The target is a gene transfer agent family protein from an unclassified Tardiphaga.

Target sequence: MTENSTTPKPMIWSGGEHVFNLNHPWVRSVISIRGLPVSGSTPTACYQRFVNDLYSSEDIDRVIFLGLVGGGLSLKEADDLVGRFVRDRPVLENVKIAFYALRTYFDGGTDVEQEAA

Starting minibinder sequence: SRTYRERLRLLLAETRRAIRSVRRSGNSESDKRSLIRGLRDLYRYIQRKYREGSDDPQEQNNVDQKAILFLSILLPDIPLQELVKILD

This is the structural model for those sequences.
């Protein structure tokens, strides 16, 4: 028996296999102060940019970075992965994993957890 | 290399410096209030952890990571690599 049912499952992406979780309390707290990816933008606005194919490289960078940190990586580990597999890479390589990570802010990754179903 | 107490002292100093920097910045007054509130909450958190102390490496790591996360995100002008050096 495990208490991991409230934590998103690991996802395979260009940087390996990791948990992304923008619903982590520390991550939600910094987003509430600084926005996503920058001041003046909300998670909902960021979400709409992804829906409309208007995301920036900064959107992808920050969503993946904060998702990895919320998923349990240290700041240094998360920054290393983003630097190696996201930053300065073709934007389309990471759009899908970034959008997945962003959705965890809104639903906690619940689409992967069904108990007693 | 630094002890946990030495790291927290440096993080407190960085947080104070950050508050002064925000006050002098060109941010809107609304943004300044939000940032300063977040930084003051962080300062109180680190100050409490400093007073408590800890011999548990996992607790020390959690406090370090939270402090660096908040400083790096609230103050994007400071490169993360410079903040992580406090943990050396």
């Amino acid at each position: 028996m495990t208490e991991n049912s409230t934590t998103p499952k690991p996802m395979i992406w260009s940087g390996g296999e990791h948990v992304f979780n923008l619903n982590h309390p520390w991550v939600r707290s910094v987003i509430s102060i600084r926005g996503l990816p920058v001041s003046g933008s909300t998670p909902t606005a960021c979400y709409q940019r992804f829906v409309n194919d208007l995301y920036s490289s900064e959107d992808i960078d920050r969503v993946i970075f904060l998702g990895l940190v919320g998923g349990g990586l240290s700041l240094k580990e998360a920054d290393d992965l983003v630097g190696r597999f996201v930053r300065d890479r073709p934007v389309l390589e990471n759009v899908k994993i970034a959008f997945y990570a962003l959705r965890t802010y809104f639903d906690g990754g619940t689409d992967v957890e069904q108990e007693a179903a | 290399s630094r002890t946990y107490r030495e790291r927290l002292r440096l993080l407190l100093a960085e947080t104070r410096r950050a508050i002064r920097s925000v006050r002098r910045s060109g941010n809107s007054e609304s943004d300044k209030r939000s940032l300063i509130r977040g930084l003051r909450d962080l300062y109180r958190y680190i100050q409490r952890k400093y007073r408590e102390g800890s011999d548990d490496p996992q607790e020390q790591n959690n406090v370090d990571q939270k402090a660096i996360l908040f400083l790096s995100i609230l103050l994007p002008d400071i490169p993360l690599q410079e903040l992580v050096k406090i943990l050396d």

All structures and binding changes here are computed by a model, and none is measured.

The first mutant has phenylalanine in place of binder Leu35, and predicted binding is sharply reduced. Leu35, in helix 2, rests against target Arg34. With phenylalanine the model cannot place the binder reliably. The larger, rigid ring may be hard to accommodate in this version of the interface, but there are no dependable new contacts to confirm that. The starting design remains the incumbent, meaning the best design so far.

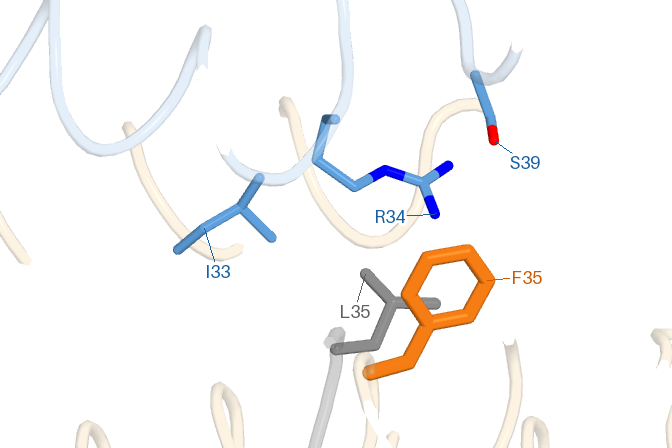
Phenylalanine in place of binder Leu35 near target Ile33, Arg34 and Ser39, with the old side chain gray, the new one orange and target residues blue. In every panel, a dashed line is a polar contact in that particular model; the discussion ignores those that don't recur across predictions.

Alanine in place of binder Lys66, together with leucine in place of Ile73, greatly reduces predicted binding. Both positions are in helix 3. Lys66 lies against target Trp26, while Ile73 contacts target Val30, Arg34 and Leu66 and hydrogen-bonds to that arginine through its backbone. The mutant has no trustworthy docking position. Shortening one side chain or moving the branch point of the other could spoil the fit, but their effects cannot be separated.

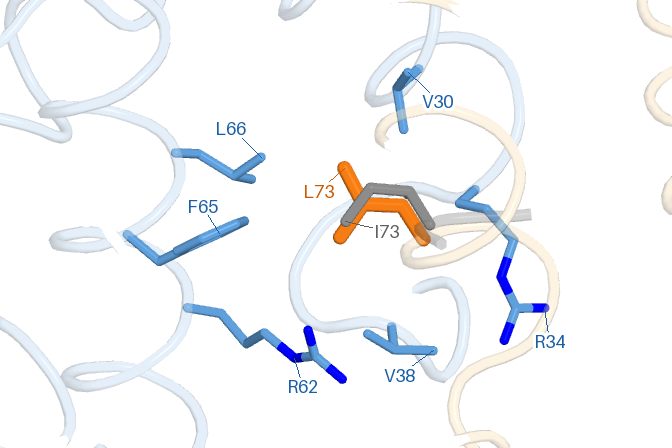
Leucine in place of binder Ile73, among target Val30, Arg34, Val38, Arg62, Phe65 and Leu66.

With leucine in place of binder Phe70 and isoleucine in place of Leu74, predicted binding is again much reduced. In the incumbent, these helix 3 residues cover a stretch of target helix: Phe70 meets Trp26, Ser29 and Val30, and Leu74 meets Ile33. Neither replacement holds a lasting contact. The binder shifts, and its Leu35, Ile73 and Leu80 each lose a contact too. Both new residues are hydrophobic, so size or shape probably matters for at least one position.

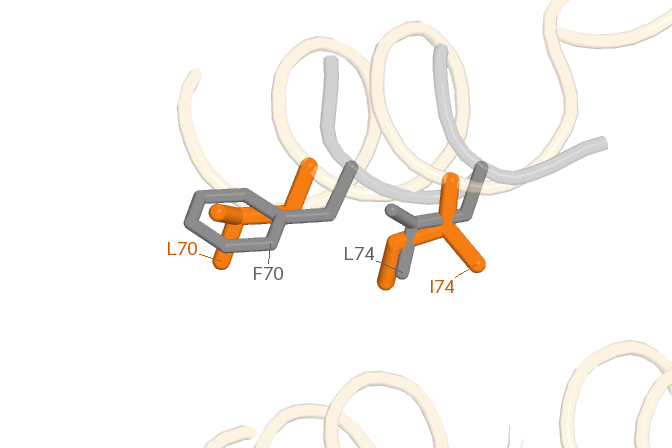
Leucine in place of binder Phe70 and isoleucine in place of Leu74, with the old binder overlaid on the new pose.

Methionine in place of binder Lys66 reduces predicted binding by a wide margin. Lysine can lay its hydrocarbon stem along target Trp26, and methionine offers similar reach without the charge. Yet the model finds no convincing arrangement for this complex, and the contacts do not explain so large a loss.

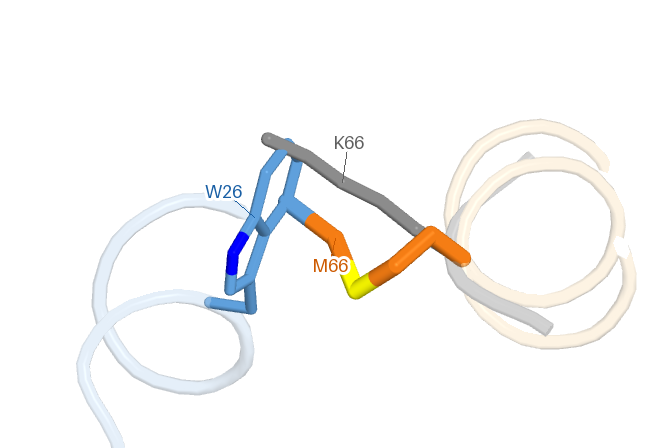
Methionine in place of binder Lys66, beside target Trp26.

Arginine in place of binder Ser34 greatly improves predicted binding. The short serine in helix 2 only grazes target Ile33. Arginine lies against that residue and hydrogen-bonds to its backbone. The likely advantage is reach, with a long stem to meet the hydrophobic side chain and a polar tip suited to a backbone carbonyl. This mutant becomes the incumbent.

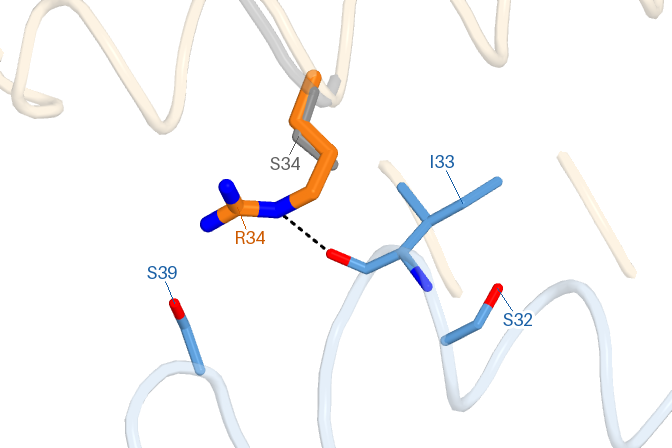
Arginine in place of binder Ser34, near target Ser32, Ile33 and Ser39.

Lysine in place of binder Gln81 leaves predicted binding essentially unchanged. Gln81, in helix 4, hydrogen-bonds to target Asp79. Lysine could in principle form a salt bridge there, but it makes only glancing contact. Meanwhile, binder Ile73 picks up target Arg62, and binder Leu80 loses target Leu75. Nearby opposite charges do not necessarily pair, and the incumbent keeps its glutamine.

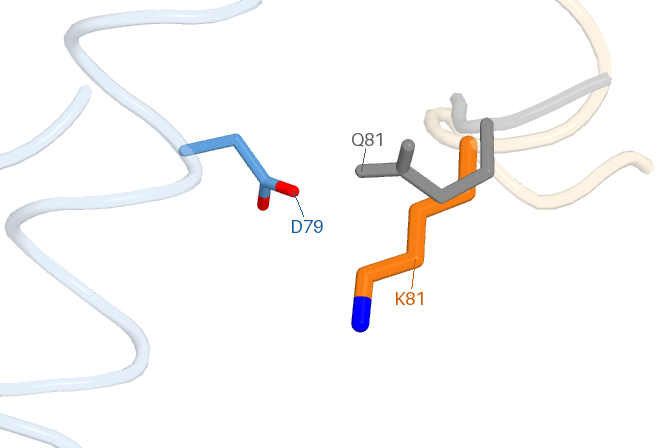
Lysine in place of binder Gln81, beside target Asp79.

With glutamate in place of binder Asn27, predicted binding is improved. The asparagine, in a loop, scarcely reaches target Arg34, whereas glutamate forms a salt bridge with it. That charge pairing plausibly accounts for the gain. Around the same arginine, the backbone hydrogen bond from binder Leu74, seen in the starting design, returns, and the contact from binder Pro76 disappears. Glu27 joins Arg34 in the incumbent.

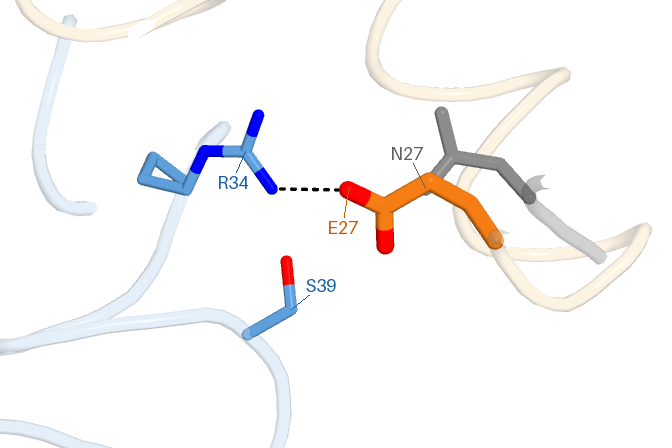
Glutamate in place of binder Asn27, near target Arg34 and Ser39.

Methionine in place of binder Lys66, now tested on this incumbent, reduces predicted binding. Methionine rests on target Trp26 as lysine does, and the visible losses lie elsewhere. Binder Arg34 loses its hydrogen bond to the backbone of target Ile33, and binder Leu80 and Gln81 lose their packing with target Phe65 and hydrogen bond to target Asp79, respectively. A replacement can apparently keep its own partner while unsettling others.

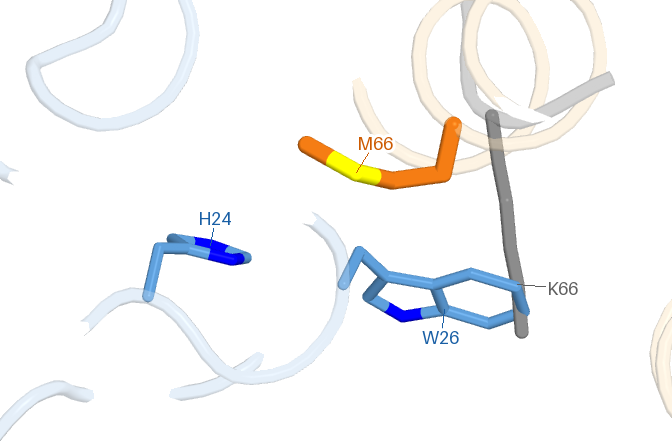
Methionine in place of binder Lys66, near target His24 and Trp26.

Glutamate in place of binder Phe70 causes a large reduction in predicted binding. The ring's contacts with target Trp26, Ser29 and Val30 vanish, glutamate finds no stable partner, and the binder docks differently. This mostly nonpolar patch probably favors a broad hydrophobic face and offers little to compensate a carboxylate for leaving water.

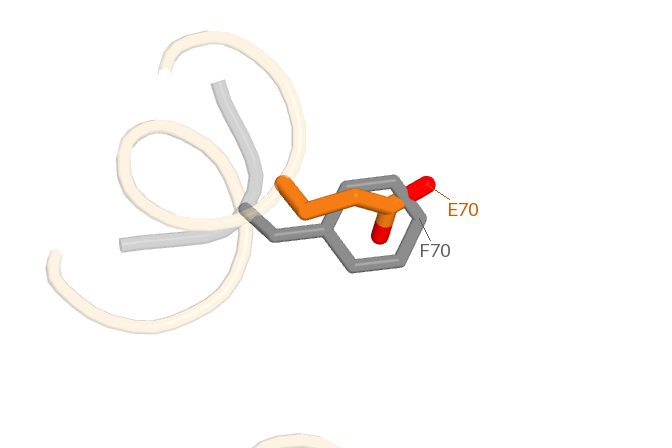
Glutamate in place of binder Phe70, with the old binder overlaid on the new pose.

The next mutant combines methionine in place of binder Lys66 with methionine in place of Ile68, and predicted binding is reduced. Position 66 still meets target Trp26, and position 68, also in helix 3, only brushes target Leu75 with either side chain. Binder Leu35 gains target Ile33 and binder Leu69 gains target Val27, so the contacts do not account for the decline. The outcome resembles that of Met66 alone, suggesting that Met68 offers no rescue.

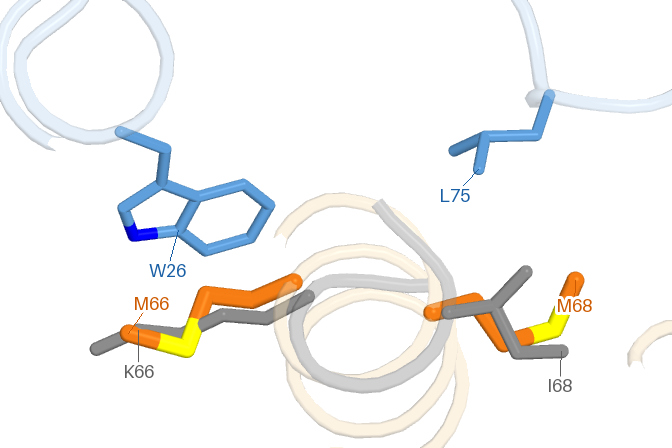
Methionines in place of binder Lys66 and Ile68, near target Trp26 and Leu75.

With lysine in place of binder Leu35, predicted binding is strongly reduced. Leucine gives target Arg34 an uncharged surface to lean on. Lysine would bring a positive charge toward that arginine, so repulsion is a reasonable inference, although the mutant's placement is too uncertain to show it.

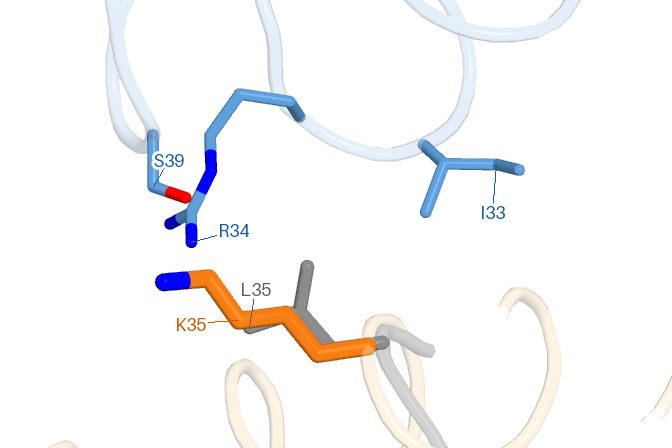
Lysine in place of binder Leu35, overlaid on the earlier design's pose near target Ile33, Arg34 and Ser39.

Lysine in place of binder Glu27 also reduces predicted binding steeply. The replacement reverses the charge that forms the salt bridge with target Arg34, and no reliable complex emerges. At this loop position the acidic residue ranks above both the neutral and the basic one, as expected beside a positive partner.

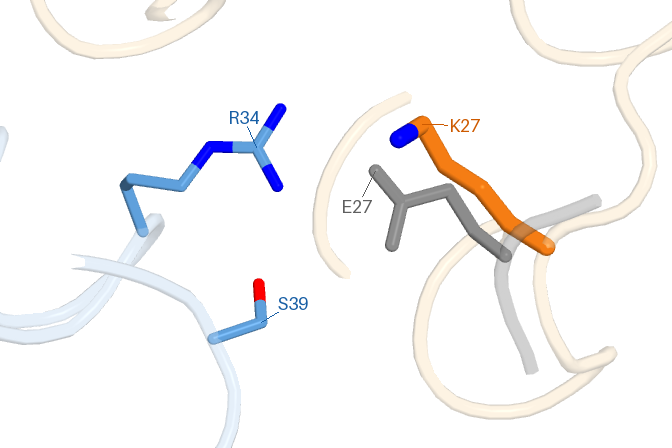
Lysine in place of binder Glu27, overlaid on the earlier design's pose near target Arg34 and Ser39.

Histidine in place of binder Leu69 leaves predicted binding severely reduced. From helix 3, Leu69 nestles among target Trp26, Val30, Val69 and Leu75. With histidine the model cannot settle on a binding position. A flat, polar ring probably suits this hydrophobic cluster poorly, since its nitrogens would have few hydrogen-bond partners.

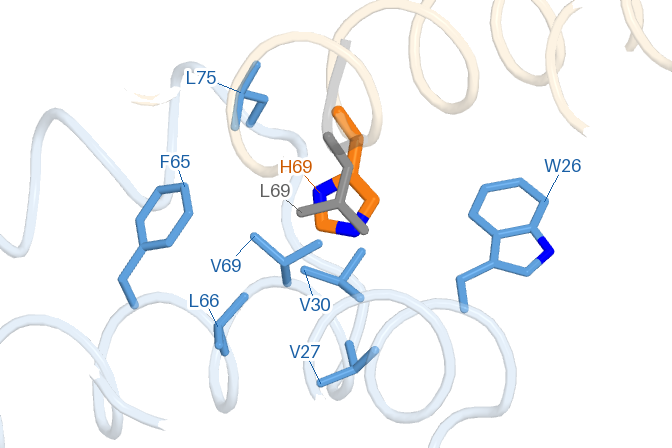
Histidine in place of binder Leu69, among target Trp26, Val27, Val30, Phe65, Leu66, Val69 and Leu75.

With alanine in place of binder Leu75 and leucine in place of binder Val84, predicted binding is improved. The loop leucine only skims target Arg34, and alanine makes no persistent contact. In helix 4, valine has no regular partner, but the longer leucine reaches target Lys76, presumably along its hydrocarbon stem. Binder Asp31 also gains a contact with target Ser39. The added packing may explain the gain, though neither replacement is tested alone. Both pass into the incumbent.

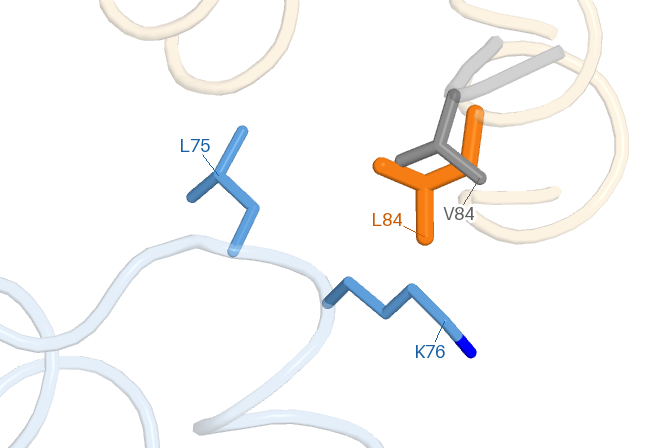
Leucine in place of binder Val84, near target Leu75 and Lys76.

Phenylalanine in place of binder Lys66 leaves predicted binding about level. The ring keeps the contact with target Trp26, while binder Phe70 loses its own contact with that tryptophan and binder Leu69 loses target Val69. Positive charge therefore seems dispensable at position 66 in this incumbent, and loss of charge alone is a poor explanation for the methionine results. Lys66 stays.

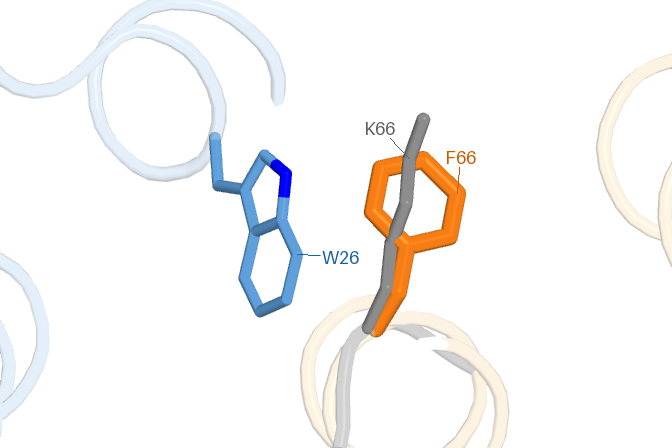
Phenylalanine in place of binder Lys66, beside target Trp26.

When phenylalanine in place of binder Leu35 is tried on the current incumbent, predicted binding is practically unchanged. The ring retains leucine's contact with target Arg34 and adds target Ile33, while binder Asp31 loses target Ser39, perhaps an even trade. The same replacement is very costly in the starting design, so its effect depends on the surrounding sequence. Leu35 is retained.

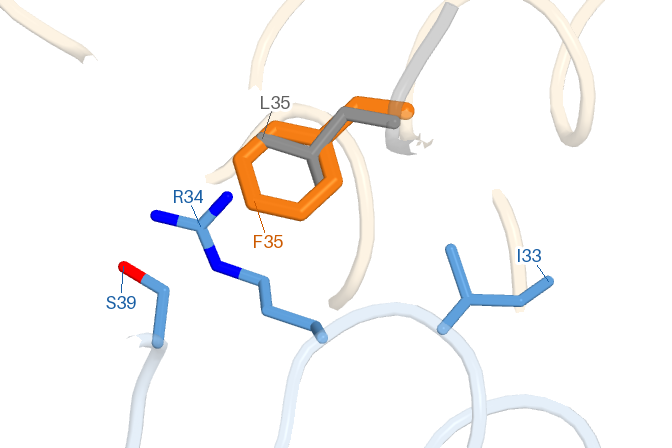
Phenylalanine in place of binder Leu35, near target Ile33, Arg34 and Ser39.

Lysine in place of binder Leu80 makes no appreciable difference to predicted binding. Either side chain reaches from helix 4 to target Phe65 and Asp79, though lysine also brings its charge near the positive target Arg87. Binder Ile73 gains target Phe65, binder Leu84 gains target Leu75, and binder Leu69 loses target Val30. Lysine's stem seems able to stand in for leucine, with gains and losses roughly balancing, and the incumbent stands.

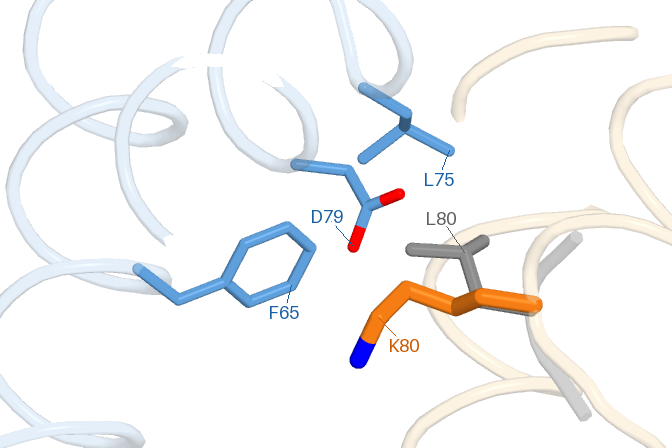
Lysine in place of binder Leu80, near target Phe65, Leu75 and Asp79.

The best design overall has glutamate in place of Asn27, arginine in place of Ser34, alanine in place of Leu75 and leucine in place of Val84. Its predicted binding is greatly improved over the start, and its interface is modelled with confidence.

Final sequence: SRTYRERLRLLLAETRRAIRSVRRSGESESDKRRLIRGLRDLYRYIQRKYREGSDDPQEQNNVDQKAILFLSILAPDIPLQELLKILD

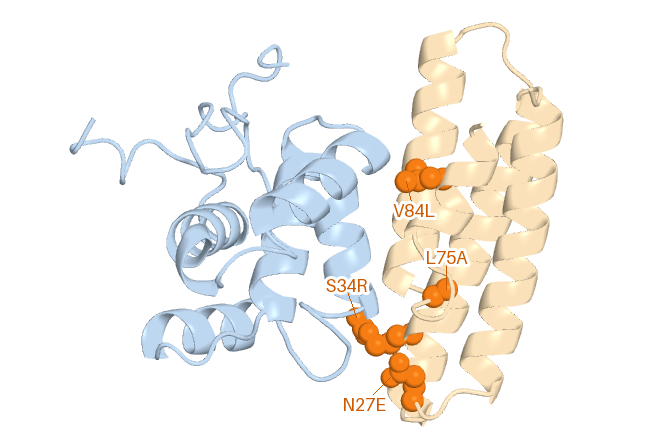
The whole final complex, with the target pale blue, the binder pale orange and side chains that differ from the start as orange spheres.

The predictions favor a binder whose helix 3 fits closely against the target's hydrophobic helical surface. Binder Leu69 supplies an aliphatic side chain among target Trp26, Val30, Val69 and Leu75, and binder Phe70 an aromatic face against target Trp26, Ser29 and Val30. Binder Ile73 and Leu74 extend this packing, although each is changed only in a double mutant. Binder Gln65, never varied, hydrogen-bonds to the backbone of target Leu75. Against target Trp26, lysine or phenylalanine serves at binder position 66.

Around this core, the predictions favor an acidic residue at binder position 27 and a nonpolar one at 35, both facing target Arg34. They also favor arginine at binder position 34, although its contacts with target Ile33 are not among the steady ones in the final model. In helix 4, Leu84 adds contact with target Lys76 and is favored in combination with binder Ala75, while positions 80 and 81 each tolerate lysine.

The replacements to avoid, by these predictions, are polar or charged residues at binder positions 69 and 70, positive charge at 27 or 35, and methionine at 66. Even conservative hydrophobic exchanges in helix 3 call for caution.